Biochemist: What surface does this minibinder cover on its target, a protein of the DNA breaking-rejoining enzyme family from Pseudomonadota?

The target is: MCQDLDDEPRWLIGLISDSGMRLAEAAGLTKDDVVLNDKFPHINLRPHPWRQLKTQSSARIVPLVGVSLWAAQRAVAVSTNAFLFPKYCDEQECKANSASAALNKWMSPRVPKGCVVHSFRHSLRDRLRAIECPRDIVDRLGGWTVDGIGEAYGNGYPIHVLHKWMEAIA

The starting binder is: MSDFDDDDDDKDKAARILKKRLRKLAKRIRAARAKGKGKSKKAQELMFEFVIIKRFLATKMSPKAYKKALKEFRLR

Computed backbone of the complex, before any changes:
Amino acid sequence: MCQDLDDEPRWLIGLISDSGMRLAEAAGLTKDDVVLNDKFPHINLRPHPWRQLKTQSSARIVPLVGVSLWAAQRAVAVSTNAFLFPKYCDEQECKANSASAALNKWMSPRVPKGCVVHSFRHSLRDRLRAIECPRDIVDRLGGWTVDGIGEAYGNGYPIHVLHKWMEAIA
Amino acid sequence: MSDFDDDDDDKDKAARILKKRLRKLAKRIRAARAKGKGKSKKAQELMFEFVIIKRFLATKMSPKAYKKALKEFRLR
Repeated sequence: MCQDLDDEPRWLIGLISDSGMRLAEAAGLTKDDVVLNDKFPHINLRPHPWRQLKTQSSARIVPLVGVSLWAAQRAVAVSTNAFLFPKYCDEQECKANSASAALNKWMSPRVPKGCVVHSFRHSLRDRLRAIECPRDIVDRLGGWTVDGIGEAYGNGYPIHVLHKWMEAIA
Repeated sequence: MSDFDDDDDDKDKAARILKKRLRKLAKRIRAARAKGKGKSKKAQELMFEFVIIKRFLATKMSPKAYKKALKEFRLR
């Protein structure tokens, strides 16, 4: 039996905390989505049959920095199958509600009321705003709807630019 | 109904709770490092919690206050 299964909620929290991914986005990842052997470690966030994405702009490159890089490394190392978090995801479904319950149970004795898994996404945005990160880069990193014709026609920002901003708030 | 915004009091209280927790964690992490146990499983668990709680702090204070708080919670 895998002795590290009880740690999946912690690595999932770690992954979300620095990346700002939605819970279902992170819980539904495969190991193939994660690129660690790269100058700029990242996740290729894409839809899967077991977990769709909320919007078109949700599909994106997610830089891995700080605790999220650490968590991704741990999760890849211990996962016994193709899924990054086997306890919460298989070929038929992503159990985002079960993951949410586990993560909030871990957080509730440690943080004040109102600090929940969803808050990490707001935290990412607030931390980027605090260093005056351009709005279009903030929206790209968080997968929010991107305004502007230029962004509609391009492939977005190079990974090293996105990674730089994420490193600045790690 | 009051003209005063109780939400500001709730944010201040939350920030105070988060800072208190961070200070306690920082003390334990520094103690582990001083004993040469900075890479132990326990120290890694404390560091994990420390970073997670710090991520919430940004949502409870102004950008100026957050930048100042980050300096207080550097583990060097």

Structural biologist: A largely helical patch, hydrophobic around Ile13, Trp106 and Phe120 and bordered by charged residues such as Asp18, Arg110 and Arg127. The binder's second helix lies across it, flanked by the first and third. All structures and binding outcomes here are predictions from modelled complexes, not measurements.

Biochemist: Each round alters the binder, starting from the best design so far. True or false: Phe56Asp + Ala58Phe would outperform the starting design.

Structural biologist: False, it is predicted to do far worse. In the second helix, Phe56 nestles among the target's Met107, Val111, Cys115, Val116, Ser119 and Phe120, while Ala58 touches Arg127. The variant has no reliable modelled placement. Burying a charge in that greasy pocket is plausibly costly, but the bulk at 58 could also be responsible.

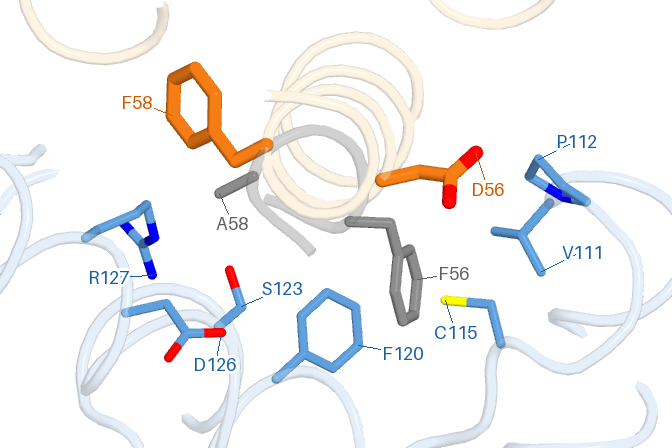
Phe56Asp + Ala58Phe near the target's Val111, Phe120 and Arg127, with old side chains gray, new ones orange and target residues blue. Each close-up shows one of several predicted models, with close polar atoms joined by dashes; only those that persist from model to model count as bonds in the text.

Biochemist: What does Arg55Trp do to complex formation?

Structural biologist: It is predicted to disfavour it. Arg55, mid-helix, forms a salt bridge with the target's Asp18, lies against Phe120 and Arg127, and hydrogen-bonds through its backbone to Ser123. Tryptophan hydrogen-bonds to Asp18 and reaches Ser17 and Ala170, but loses the salt bridge and the Ser123 bond. Its large, rigid ring may fit poorly.

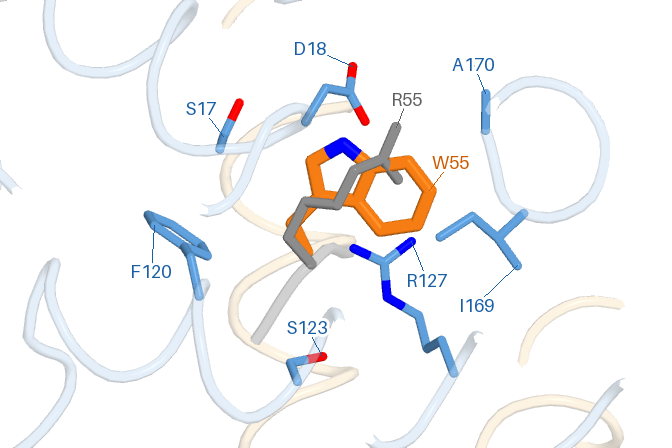
Arg55Trp near the target's Asp18, Phe120 and Arg127.

Biochemist: Would Glu49Lys hurt how the binder sticks?

Structural biologist: No, likely no real effect. Glu49's salt bridge with the target's Arg110 gives way to two neighbouring positive charges, and the binder's Phe48 and Ile52 each lose a contact. The contacts don't explain why this is tolerated.

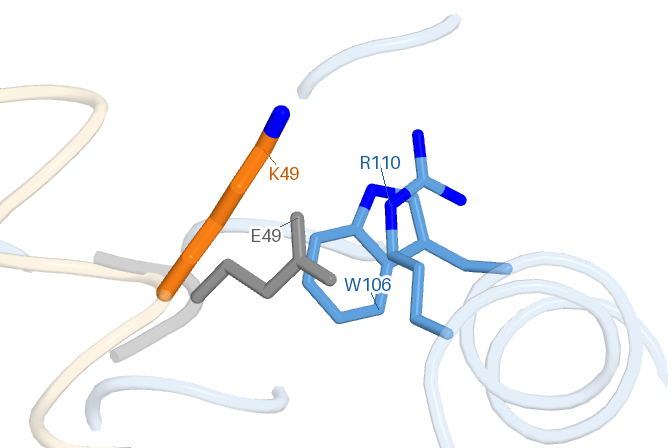
Glu49Lys beside the target's Trp106 and Arg110.

Biochemist: True or false: Arg55Gln would bind better than the best design so far.

Structural biologist: False, the two are predicted to tie. Glutamine stays against the target's Phe120 and hydrogen-bonds to both Asp18 and Arg127. Losing the salt bridge may be offset by relieving repulsion from Arg127.

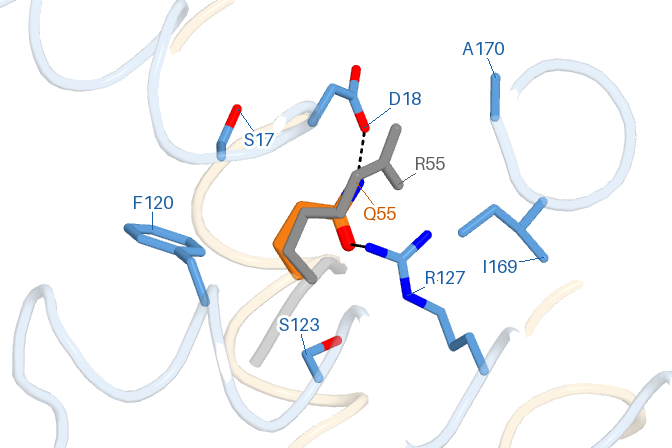
Arg55Gln among the target's Asp18, Phe120 and Arg127.

Biochemist: How does Glu49His affect complex formation?

Structural biologist: It is predicted to leave it unaffected. Histidine rests against the target's Arg110 without a salt bridge, again suggesting that this charge pair contributes little.

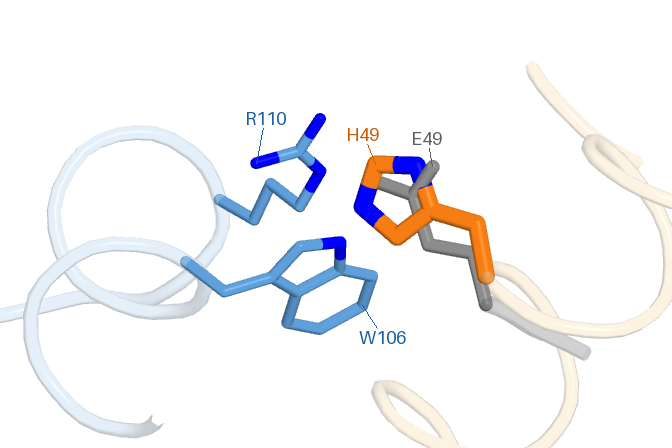
Glu49His next to the target's Trp106 and Arg110.

Biochemist: Would Phe48Trp + Glu49Lys hurt binding?

Structural biologist: Yes, it's predicted to hurt. Phe48 sits among the target's Arg10, Ile13, Gly14, Val67, Trp70 and Trp106. Tryptophan keeps them all and adds Leu5, Lys49 touches Arg110 without the salt bridge, and the binder's Arg55 gains a hydrogen bond to the target's Ser17 backbone. Since Glu49Lys alone is neutral, tryptophan is the likelier cause, perhaps by crowding the pocket.

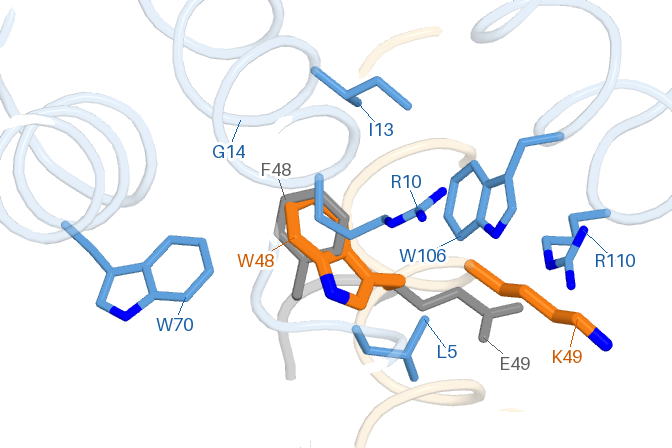
Phe48Trp + Glu49Lys with the target's Ile13, Trp70, Trp106 and Arg110.

Biochemist: True or false: Gln44Arg would outperform the best design so far.

Structural biologist: True, it is predicted to bind better, and it is carried forward. Neither glutamine nor arginine at this second-helix position touches the target consistently, so the contacts don't explain the gain.

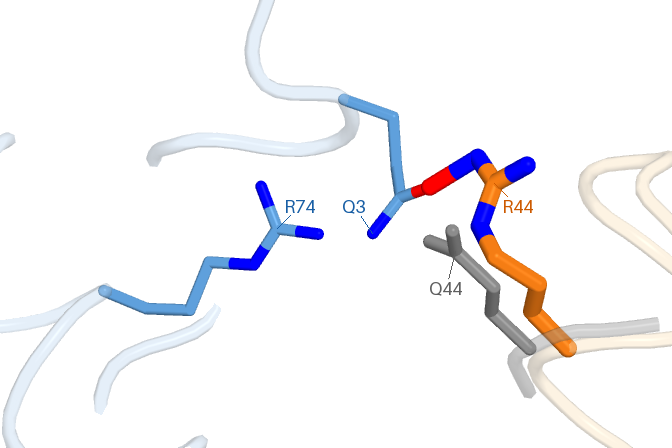
Gln44Arg with the target's Gln3 and Arg74.

Biochemist: With Arg44 in place, what does Tyr66Phe do to complex formation?

Structural biologist: No real difference is predicted. Either ring, on the third helix, leans on the target's Arg127, so the hydroxyl seems dispensable. Elsewhere, the binder's Ile53 gains contact with Arg110, and its Lys67 loses a hydrogen bond to the target's Ala130 backbone.

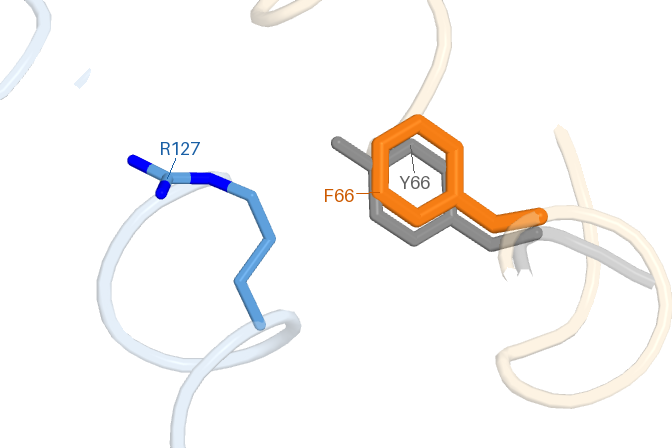
Tyr66Phe beside the target's Arg127.

Biochemist: Would Ile17Thr weaken the binder's hold?

Structural biologist: No, little effect is expected. Ile17, in the first helix, touches Pro112 in a target loop. The smaller, more polar threonine does too, and the binder's Ile53 again picks up Arg110.

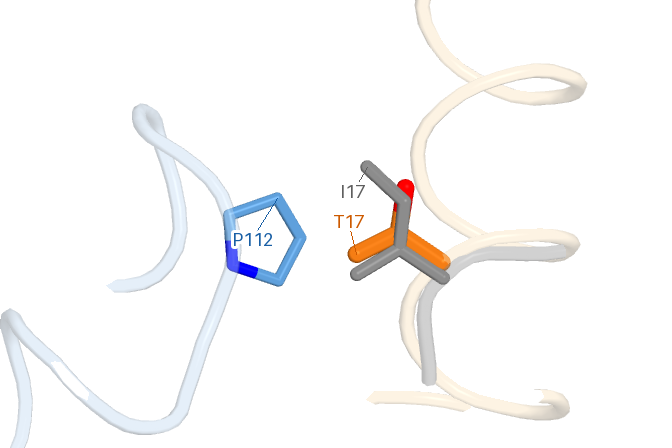
Ile17Thr against the target's Pro112.

Biochemist: True or false: Ile17Leu would beat the best design so far.

Structural biologist: False, a tie is predicted. Leucine also meets the target's Pro112, so this contact appears undemanding about shape.

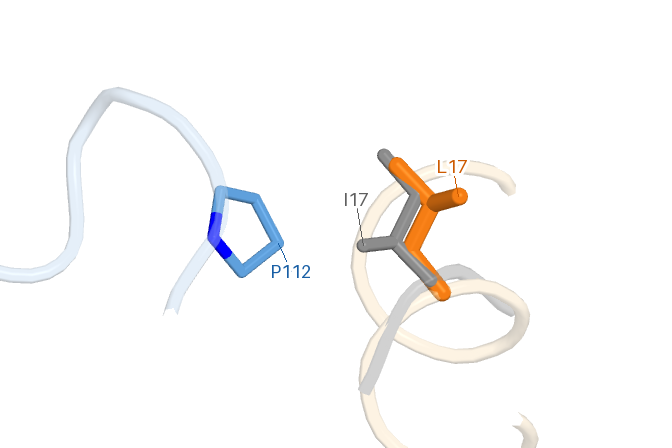
Ile17Leu against the target's Pro112.

Biochemist: What is the outlook for complex formation with Lys41Arg?

Structural biologist: It is predicted to be unaffected. In the best design so far, Lys41 on the second helix forms a salt bridge with the target's Asp4. Arginine makes no lasting contact, so that peripheral pairing probably matters little.

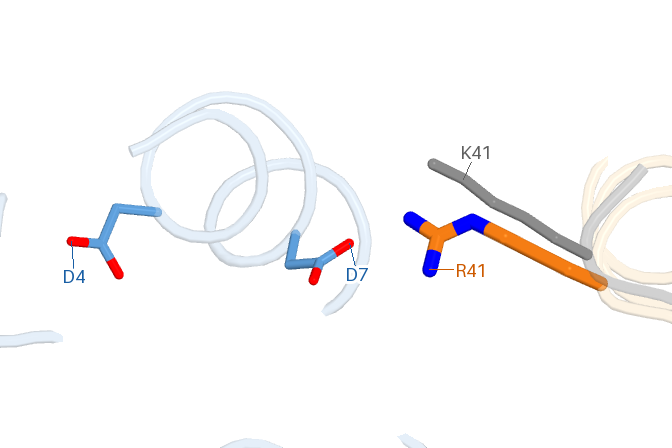
Lys41Arg with the target's Asp4 and Asp7.

Biochemist: Would Arg55His hurt binding?

Structural biologist: No, likely no real effect. Histidine replaces the salt bridge with hydrogen bonds to the target's Asp18 and the Ser17 backbone, keeping the Phe120, Arg127 and Ser123 contacts. As glutamine is also tolerated, tryptophan's trouble looks more like bulk than lost charge.

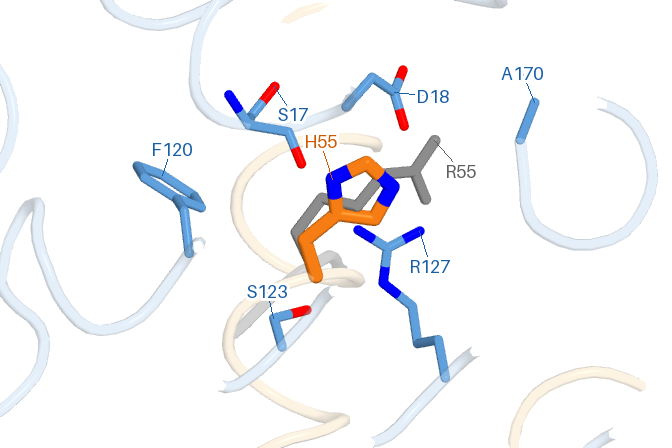
Arg55His among the target's Ser17, Asp18, Phe120 and Arg127.

Biochemist: True or false: Leu22Gly + Val51His would outperform the best design so far.

Structural biologist: True, better binding is predicted, and both changes are kept. In the second helix, His51 retains valine's contact with the target's Val67 and adds a hydrogen bond to Ser17. Position 22, in the first helix, has no persistent target contact before or after, and the binder's Lys67 loses its bond to Ala130. The new hydrogen bond is a plausible explanation, but neither change is tested alone.

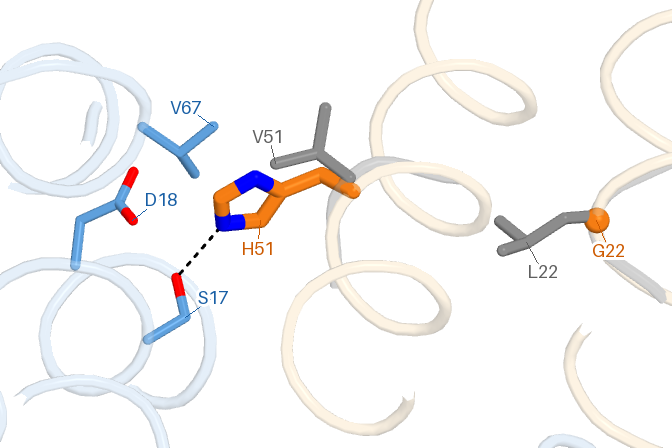
Leu22Gly + Val51His, with the target's Ser17, Asp18 and Val67.

Biochemist: On that new background, how does Glu49Gln affect complex formation?

Structural biologist: The prediction is essentially unchanged. Glutamine lies against the target's Trp106 and Arg110 as glutamate does, minus the salt bridge. Meanwhile the binder's Arg21 gains contact with Arg110 and a hydrogen bond to the Pro109 backbone.

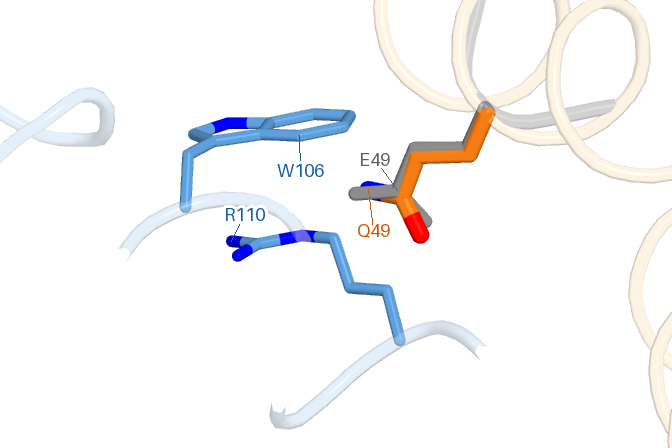
Glu49Gln beside the target's Trp106 and Arg110.

Biochemist: Would Phe48Glu hurt how the binder sticks?

Structural biologist: Yes, it's predicted to hurt. Glutamate forms a salt bridge with the target's Arg10 and still touches Trp70, but gives up Ile13, Gly14, Val67 and Trp106. Contacts shift elsewhere too, with the binder's Ile52 leaving Phe120. A charge pair apparently cannot replace a well-filled hydrophobic pocket.

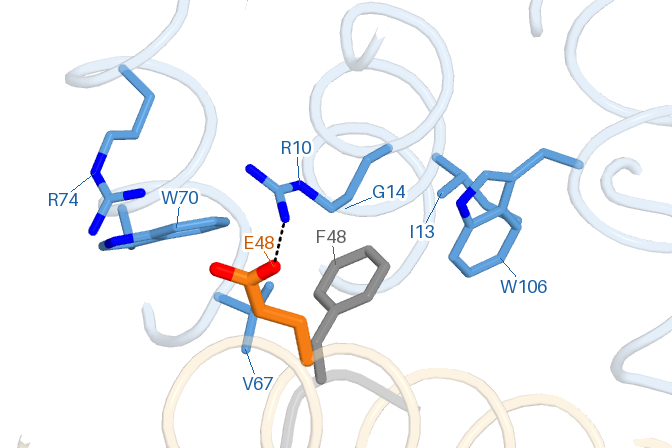
Phe48Glu among the target's Arg10, Ile13, Trp70 and Trp106.

Biochemist: True or false: Ile52Phe would bind better than the best design so far.

Structural biologist: False, they are predicted to tie. Phenylalanine keeps isoleucine's contacts with the target's Ile13, Trp106 and Phe120 and adds Ser17. However, the binder's Phe48 loses Ile13 and its Glu49 loses Arg110, so the larger ring may simply trade contacts with its neighbours.

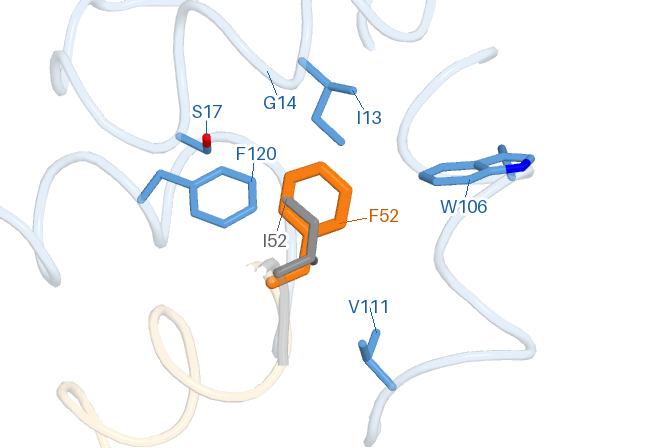
Ile52Phe among the target's Ile13, Ser17, Trp106 and Phe120.

Biochemist: Which design comes out best overall?

Structural biologist: The one carrying Leu22Gly + Gln44Arg + Val51His. It has a confidently modelled interface and is predicted to bind far better than the start.

Its sequence is: MSDFDDDDDDKDKAARILKKRGRKLAKRIRAARAKGKGKSKKARELMFEFHIIKRFLATKMSPKAYKKALKEFRLR

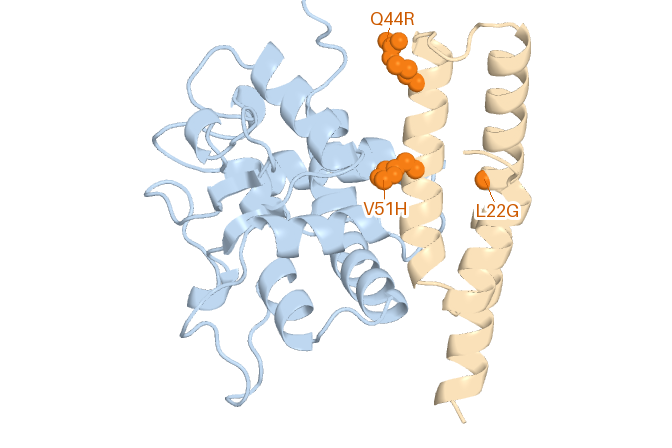
The final complex, with the target pale blue, the binder pale orange and side chains that differ from the start as orange spheres.

Biochemist: So what does this target want from a binder?

Structural biologist: The predictions favour a helix presenting hydrophobic side chains at binder positions 48, 52 and 56. Phenylalanine suits 48, beside the target's Trp70 and Trp106, and either isoleucine or phenylalanine serves at 52. Phe56 fills the pocket by Met107 and Phe120, although its importance is inferred from its contacts and a paired change.

Along the polar border, they favour arginine, glutamine or histidine at 55, facing the target's Asp18. They also favour His51, reaching the target's Ser17, in combination with Gly22, and Arg44 for reasons that remain unclear. Binder positions 17, 41, 49 and 66 accept the substitutions tried, and no salt bridge examined looks essential.

The changes to avoid are glutamate at 48, tryptophan at 55 and probably at 48, and Asp56 together with Phe58. Overall, the predictions favour snug hydrophobic packing in the centre and well-fitting hydrogen-bonding side chains beside it.